Student: A methionine at the very start of the target chain sits in the binding site. What are we looking at?

Tutor: Ferrous iron transport protein B from Bacillota, paired with a nanobody. Every structure and binding effect here is computed, and none is measured.

Student: The target sequence is: MTINIALAGNPNSGKSTLFNALTGANQYVGNWPGVTVEKKTGRYKNDKDVFFTDLPGIYSLSPYTLEEVVSRDFLLNEHPDVIIDVVDASNVERNLYLATQLIEIGIPLILALNMIDVVEKNGDTIDTKKN

The starting nanobody is: QVQLQESGGGLVQPGGSLRLSCAASGLILALLGMGWFRQAPGKEREFVAMIKWSSGKTDYADSVKGRFTISRDNGKNTVYLQMDSLKPEDTAVYYCAARELILVNGEIEVSPTSWGQGTQVTVSS

Co-folded model of the target and the binder:
């Protein structure tokens, strides 16, 4: 069974740091289909059947920028098993808009405050840990 | 870690049906998928069926396609295996399996496969 996890978040939220920690050297980089927006995917360091897609940094799922379009299309069409929304703890309010739109997708959502914090949204669970 | 409780195994005649259930409990951050494996005496454990937790997408071993149906109840954290047209070669211990997101020392990890204790299914006249 292949498990697919999407990483979402605002630009500069620490999302890439988490992606690197989860995948290590098991990354490959290309472009989203038909556009020159970088697409990073990686295999989980501890399991060959688990994959992460590092979505572009975005502030919303509104289809105004290429980054927003590819992110929204990916979530709606590829149906990852869970979304991890990486949130800079110093800017939680800025991420709230994106988080509410991610909830509407219907895929389980986990809010990770800072690079090592994890919060599950489906039970309104919040867990924080200092990096 | 998730704890898995199987039920529904038993003795049935060829051509008969059984329904297996597996309930997941404990502290669950997010289930990713659940499924079934089986192990007959003297054989390796083999994949039977699985279901992705969010999407409901299913996958089956070729030997059971058309006869077995996996389903889930997200509200009960329970997976089911409906087994129809059972054959003697379906005789095995059936194991529930799950994958989940977990926290290890405050860091997100994907769990190794969690296993139930197994339930015996015997197809014999």
């Amino acid at each position: 069974m292949t498990i697919n996890i999407a990483l979402a978040g605002n630009p500069n939220s620490g999302k890439s740091t988490l992606f690197n920690a989860l995948t290590g050297a098991n990354q490959y980089v290309g472009n989203w289909p038909g556009v020159t927006v970088e697409k990073k995917t990686g295999r989980y360091k501890n399991d060959k059947d688990v994959f992460f897609t590092d979505l572009p940094g975005i502030y919303s799922l509104s289809p105004y920028t290429l980054e927003e379009v590819v992110s929204r299309d990916f979530l709606l069409n590829e149906h990852p098993d869970v979304i991890i929304d990486v949130v800079d703890a110093s800017n939680v309010e800025r991420n709230l808009y994106l988080a509410t739109q991610l909830i509407e997708i219907g895929i389980p959502l986990i809010l990770a405050l800072n690079m090592i914090d994890v919060v599950e949204k489906n039970g309104d669970t919040i867990d924080t840990k200092k990096n | 870690q998730v704890q898995l409780q199987e039920s529904g195994g038993g003795l049935v005649q060829p051509g008969g049906s059984l329904r297996l259930s597996c309930a997941a409990s404990g502290l669950i951050l997010a289930l990713l998928g659940m499924g079934w494996f089986r192990q007959a005496p003297g054989k390796e454990r083999e994949f039977v069926a699985m279901i992705k937790w969010s999407s409901g997408k299913t996958d089956y071993a070729d030997s059971v396609k058309g006869r077995f149906t996996i389903s889930r109840d997200n509200g009960k954290n329970t997976v089911y295996l409906q087994m129809d047209s059972l054959k003697p070669e379906d005789t095995a211990v059936y194991y529930c399996a799950a994958r989940e997101l977990i926290l290890v020392n405050g860091e997100i990890e994907v769990s190794p496969t969690s296993w139930g204790q197994g339930t015996q299914v015997t197809v014999s006249s």

Tutor: Numbering runs sequentially along each chain, without an antibody scheme. Each trial mutates the best nanobody so far, the incumbent, which only a better variant replaces.

Student: The first trial combines Leu32Asp, Leu103Lys and Val110Ile. The original residues touch the target's Ile3 and Val82, Val118, and Tyr44 and Val50, respectively. Which way does binding move?

Tutor: Sharply downward in the prediction, with no reliable pose. Putting charges against hydrophobic surface is the likely problem.

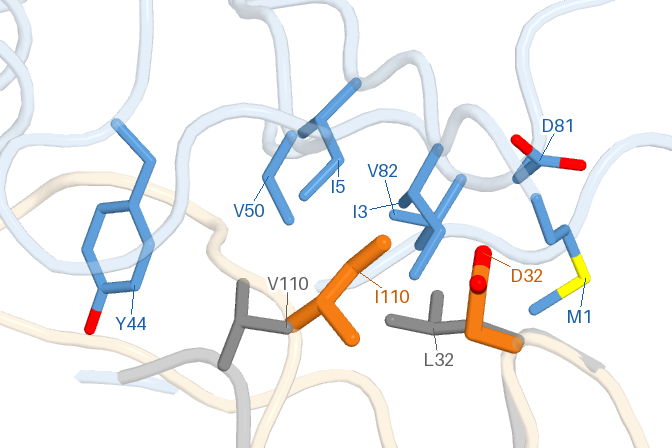
Val110Ile and Leu32Asp overlaid on the earlier pose near target Ile3, Tyr44 and Val82, with old side chains gray, new ones orange and target residues blue. Each close-up shows one of several predicted models, with close polar atoms joined by dashes; the text counts only contacts that most of the models share.

Student: Take Leu29Ile, Lys52Arg and Val110Ile. Leu29 rests on target Ile110, Val110 on Tyr44 and Val50, and Lys52 touches Met1 and Thr2 and salt-bridges Asp81. Would the grip loosen?

Tutor: The predicted grip stays about the same. Arg52 keeps the salt bridge, and the nanobody's new Ile110 adds target Ile5, but packing at 29 and 52 fades. These may offset each other.

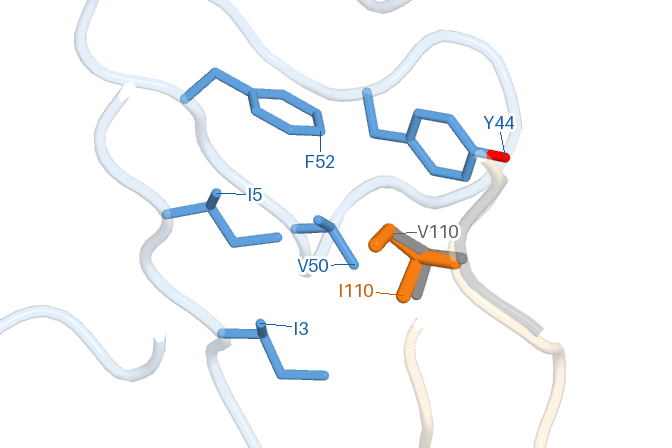
Val110Ile near target Ile5, Tyr44 and Val50.

Student: In Ile28Gln, Gly106Phe and Ile108Arg, Ile28 has no steady partner, Gly106 grazes target Lys129, and Ile108 contacts Ile84 and Val118. Does this undermine the incumbent?

Tutor: Yes, badly: the prediction finds no convincing pose. Arginine plausibly suits that greasy patch poorly, though replacing glycine could also strain the CDR3 loop.

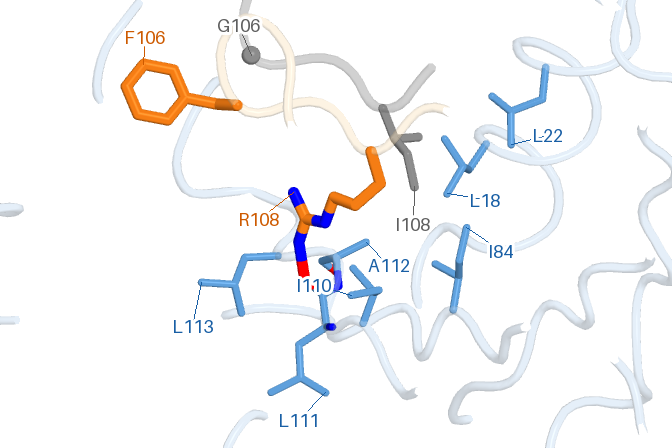
Ile108Arg and Gly106Phe near target Leu18, Leu22 and Ile84.

Student: Ala30 only brushes target Ile110. Would Ala30Val make binding worse or better?

Tutor: Neither, as modelled. Valine settles against that isoleucine, while the nanobody's Glu109 loses its hydrogen bond to target Tyr44. The starting design remains the incumbent.

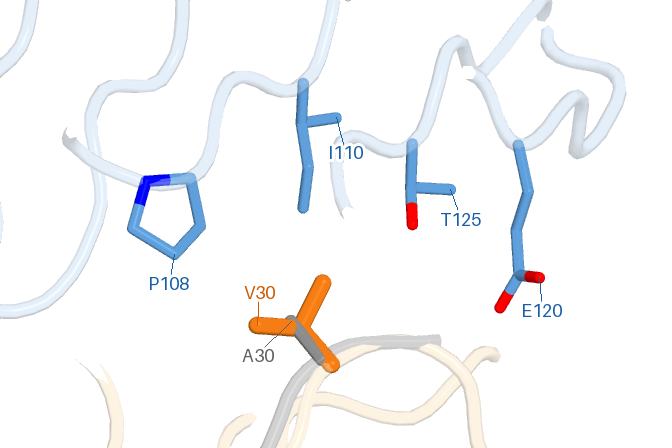
Ala30Val near target Pro108 and Ile110.

Student: Leu29Gly, Met50Phe and Ser54Arg change residues lying against target Ile110, Met1 and Pro108, respectively. Do they cost anything?

Tutor: Yes, predicted binding drops. Phe50 adds target Ile3 and Arg54 keeps Pro108, but Gly29 holds nothing. The pose shifts, taking the nanobody's Leu32 and Leu101 off Val82, which may explain the loss.

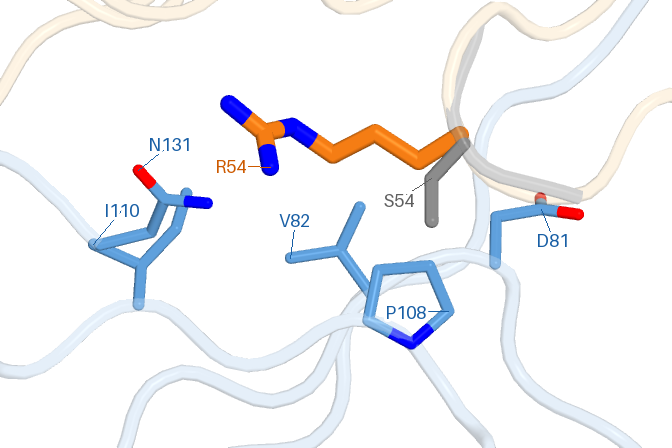
Ser54Arg near target Asp81 and Pro108, with the old binder overlaid on the new pose.

Student: Now Leu32Ser, Gly33Ser and Leu101Phe. Both leucines touch target Val82, and Gly33 skims Met1. Where does binding go?

Tutor: Far down, with no dependable pose predicted. Serine may give up hydrophobic contact, or phenylalanine may crowd it.

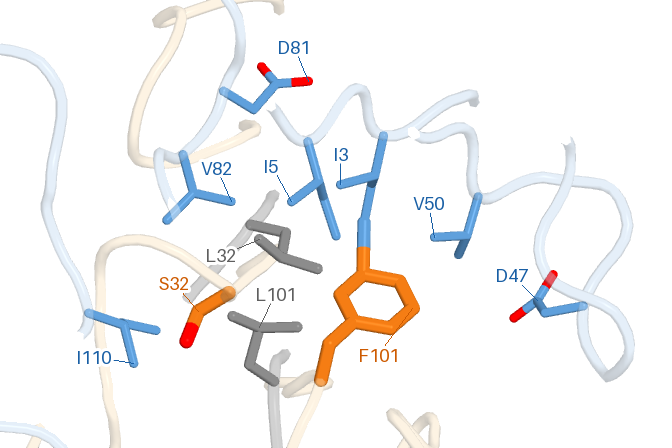
Leu101Phe and Leu32Ser near target Ile3, Val82 and Ile110.

Student: Consider Leu29Val, Lys52Ser and Glu109Arg. Leu29 meets target Ile110, Lys52 pairs with Asp81, and Glu109 hydrogen-bonds to Tyr44 and Asn46. Would the nanobody lose grip?

Tutor: Yes, its predicted grip loosens greatly, and the pose is uncertain. Three contact points change together, so none can be singled out.

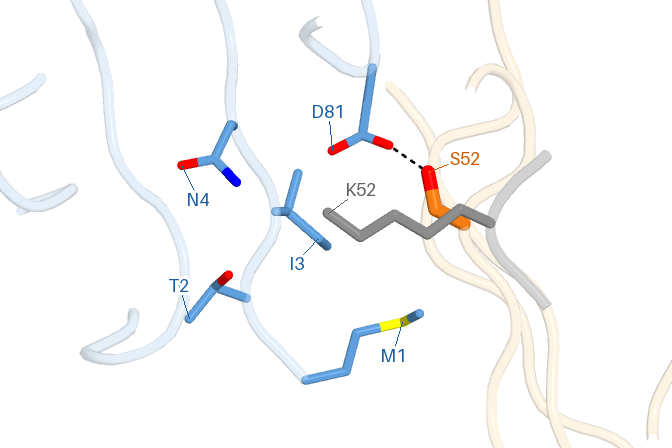
Lys52Ser near target Met1, Thr2 and Asp81.

Student: What about Ser54Ala, Arg99Leu and Leu101Met? Ser54 touches target Pro108, Arg99 salt-bridges Asp47, and Leu101 contacts Val82 and Ile110. Is the incumbent's hold undermined?

Tutor: Severely, in the model, which settles on no clear pose. Leucine cannot form that salt bridge, one possible cause.

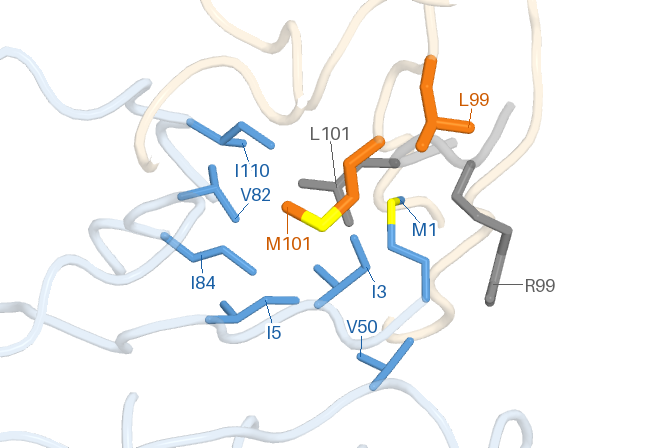
Leu101Met and Arg99Leu near target Ile3, Val82 and Ile110.

Student: Leu29Lys, Arg99Met and Glu109Trp replace partners of target Ile110, Asp47 and Tyr44, respectively. Worse or better?

Tutor: Predicted to be much worse, without a trustworthy pose. Arg99 is gone again, but a charge at 29 or bulk at 109 could also matter.

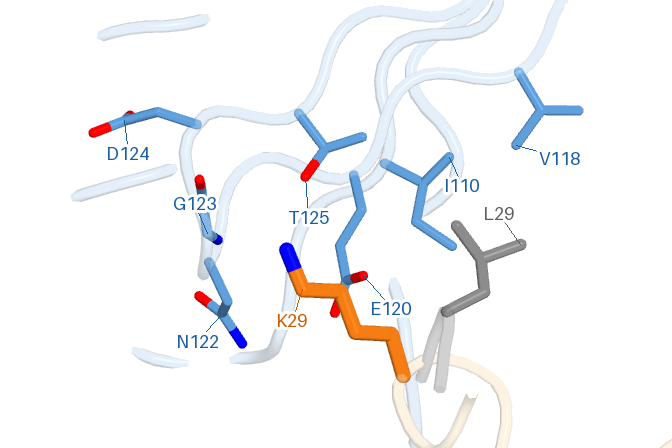
Leu29Lys overlaid on the earlier pose near target Ile110 and Glu120.

Student: Ile28 makes no lasting contact. Does Ile28Met cost anything?

Tutor: No, predicted binding holds. Methionine finds no steady partner either, which probably explains it.

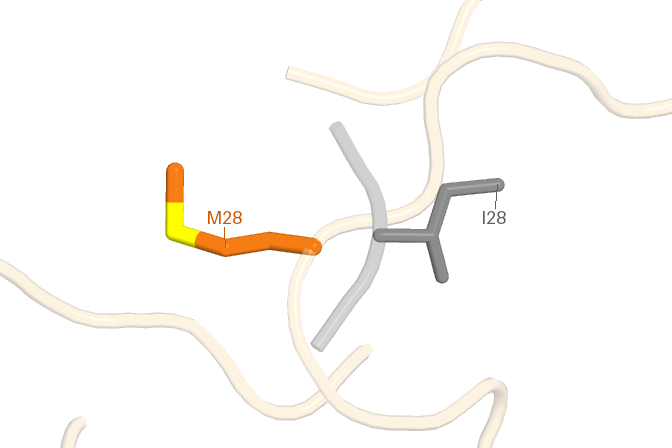
Ile28Met, with no target residue close enough to draw.

Student: Take Leu101Phe, Leu103Asn and Ile108Leu. These CDR3 residues cover target Val82, Ile84, Ile110 and Val118. Which direction does binding take?

Tutor: Steeply downward, with no credible pose computed. This hydrophobic strand surface may be sensitive to both shape and polarity.

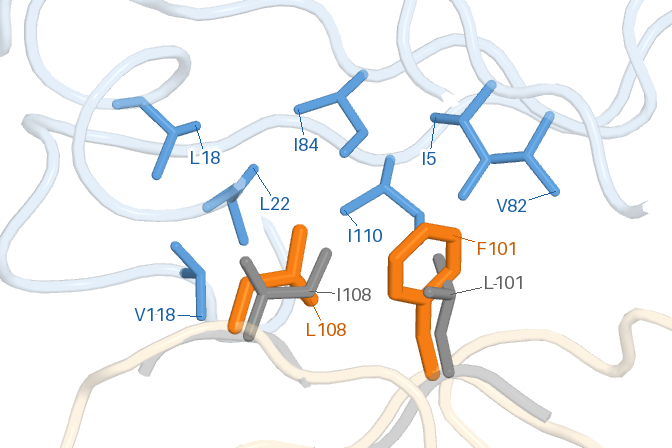
Leu101Phe and Ile108Leu near target Val82, Ile84 and Val118.

Student: In Leu32Val, Gly106Pro and Ile108Val, Leu32 touches target Ile3 and Val82, Gly106 grazes Lys129, and Ile108 meets Ile84 and Val118. Would the grip slacken?

Tutor: Greatly, by prediction, leaving no reliable pose. The valines may be too short, and proline may distort the loop.

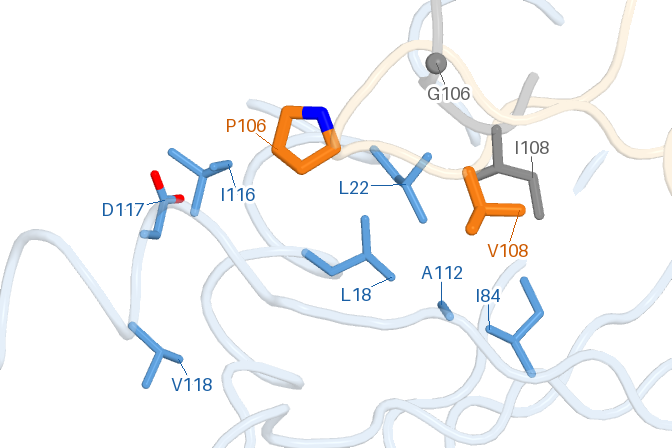
Ile108Val and Gly106Pro near target Leu22, Ile84 and Val118.

Student: Now Leu29Thr, Ala30Val and Lys52Ser. Leu29 lies on target Ile110, Ala30 brushes it, and Lys52 engages Met1, Thr2 and Asp81. Does this undermine the incumbent?

Tutor: Yes, predicted binding weakens. Val30 contacts target Ile110, but Thr29 lets go, and Ser52 keeps only a hydrogen bond to Asp81. Since Ala30Val alone is neutral, the other two are likelier causes.

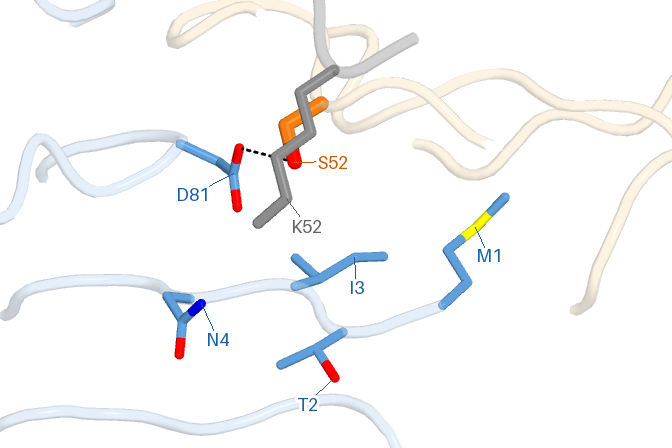
Lys52Ser near target Met1, Thr2 and Asp81.

Student: Leu29Thr, Leu32Ile and Val110Ile alter contacts with target Ile110, Ile3 and Val82, and Tyr44 and Val50, respectively. Better or worse?

Tutor: Far worse in the prediction, with no convincing pose. The mutations at 29 and 110 each appear in variants that keep a pose, so suspicion falls on Leu32Ile, whose earlier branching may fit poorly.

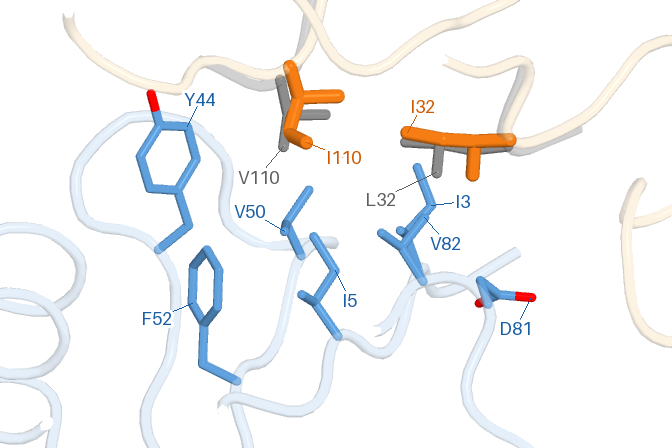
Val110Ile and Leu32Ile near target Ile3, Tyr44 and Val82.

Student: Consider Leu29Ile, Lys52Ser and Thr113Ser. Leu29 meets target Ile110, Lys52 engages Met1, Thr2 and Asp81, and Thr113 has no steady partner. Any cost?

Tutor: Yes, predicted binding falls. Ile29 only grazes the target, Ser113 holds nothing, and Ser52 again bonds only to Asp81. Serine may be too small to cover Met1.

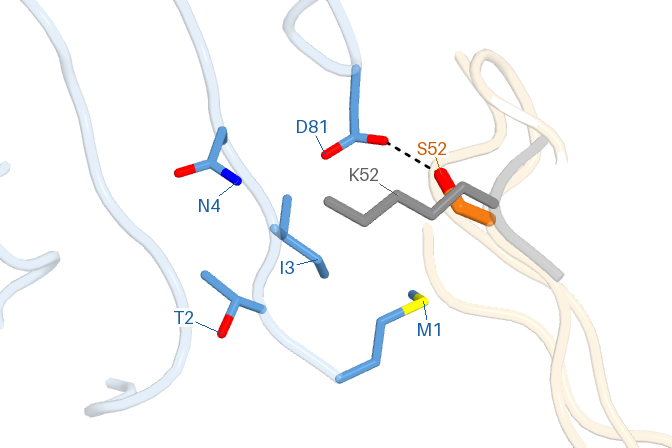
Lys52Ser beside target Met1 and Asp81.

Student: And Lys52His alone? The lysine lies against target Met1, hydrogen-bonds to Thr2's backbone and salt-bridges Asp81. Which way does binding move?

Tutor: Upward in the prediction, making this the incumbent. Histidine still packs against Met1 and Asp81 and hydrogen-bonds to the latter, while the nanobody's Ser54 and Ser55 gain target His79. The compact ring may let CDR2 sit closer, and the salt bridge appears dispensable.

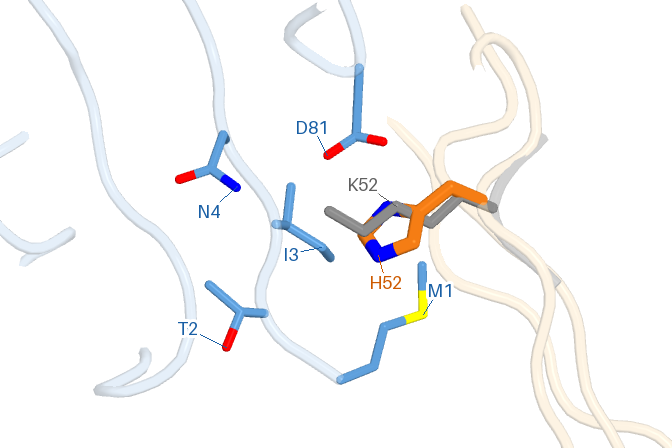
Lys52His near target Met1, Thr2 and Asp81.

Student: On that background come Ala30Val, Lys57Arg and Thr113Tyr. Ala30 brushes target Ile110, Lys57 hydrogen-bonds to Glu78's backbone, and Thr113 has no stable contact. Would the grip loosen?

Tutor: No, the predicted grip tightens, and all three carry forward. Val30 fits against target Pro108 and Ile110, Arg57 bonds to the backbones of Glu78 and His79, and Tyr113 reaches Met1's backbone. The larger side chains probably bridge gaps, though their shares are unknown.

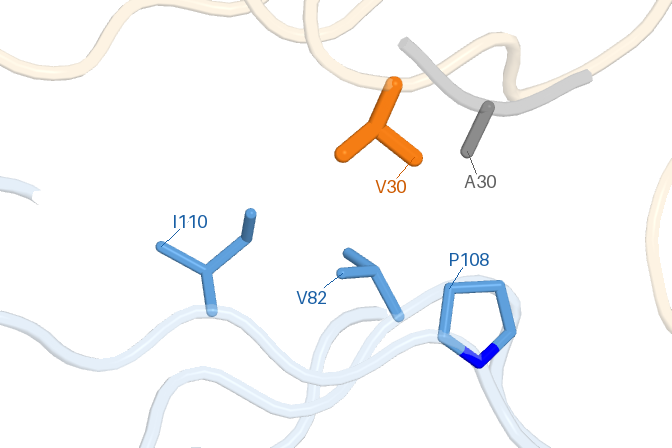
Ala30Val near target Val82, Pro108 and Ile110.

Student: Take Ile28Gln, Ile102Arg and Glu109Tyr. In this incumbent, Ile28 grazes target Glu120, Ile102 has no steady partner, and Glu109 barely meets Tyr44. Do they undermine it?

Tutor: No, they build on its predicted binding, and all three are kept. Gln28 and Arg102 make no lasting contact, and Tyr109 only skims Tyr44, so the contacts don't explain the gain.

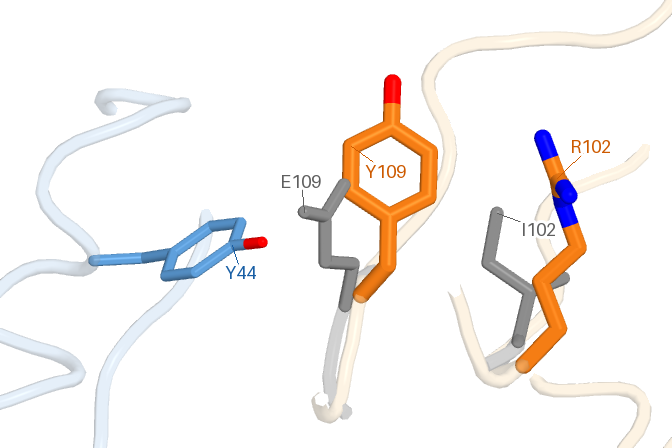
Glu109Tyr and Ile102Arg with target Tyr44.

Student: Which design comes out best overall?

Tutor: That one, predicted to bind far better than the start, with a confidently modelled interface. It carries Ile28Gln, Ala30Val, Lys52His, Lys57Arg, Ile102Arg, Glu109Tyr and Thr113Tyr.

Its sequence is: QVQLQESGGGLVQPGGSLRLSCAASGLQLVLLGMGWFRQAPGKEREFVAMIHWSSGRTDYADSVKGRFTISRDNGKNTVYLQMDSLKPEDTAVYYCAARELRLVNGEIYVSPYSWGQGTQVTVSS

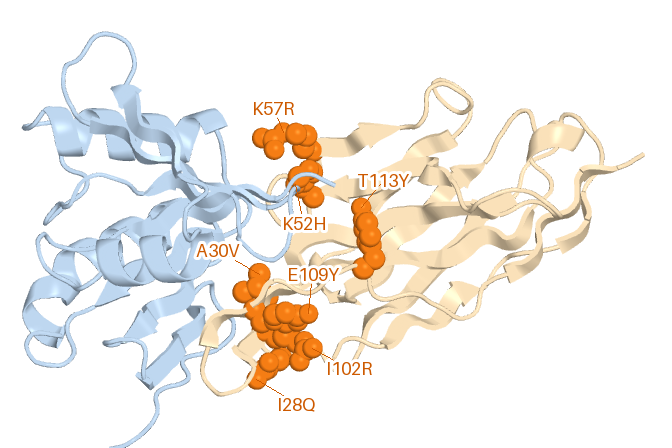
The final complex, with the target pale blue, the nanobody pale orange and mutated side chains as orange spheres.

Student: So what does this target want from a binder?

Tutor: The predictions favor well-fitted aliphatic side chains over its hydrophobic surface: the nanobody's Leu32 on target Ile3 and Val82, Val30 and Leu101 on Ile110, Leu103 on Val118, and Ile108 on Leu22 and Ile84. The nanobody's Val110 packs on target Val50 and Tyr44, hydrogen-bonding to that tyrosine through its backbone.

Around this surface they favor polar anchors: His52 to target Asp81, Arg99 to Asp47, Ser54 to His79, and Arg57 and Tyr113 to the backbones of Glu78 and Met1. The nanobody's Met50 and His52 also cover that first methionine.

They argue against charging or reshaping positions 32, 101, 103 and 108, removing Arg99, or shrinking 52 to serine. Each warning comes from combined mutations, so it is an inference about any one position.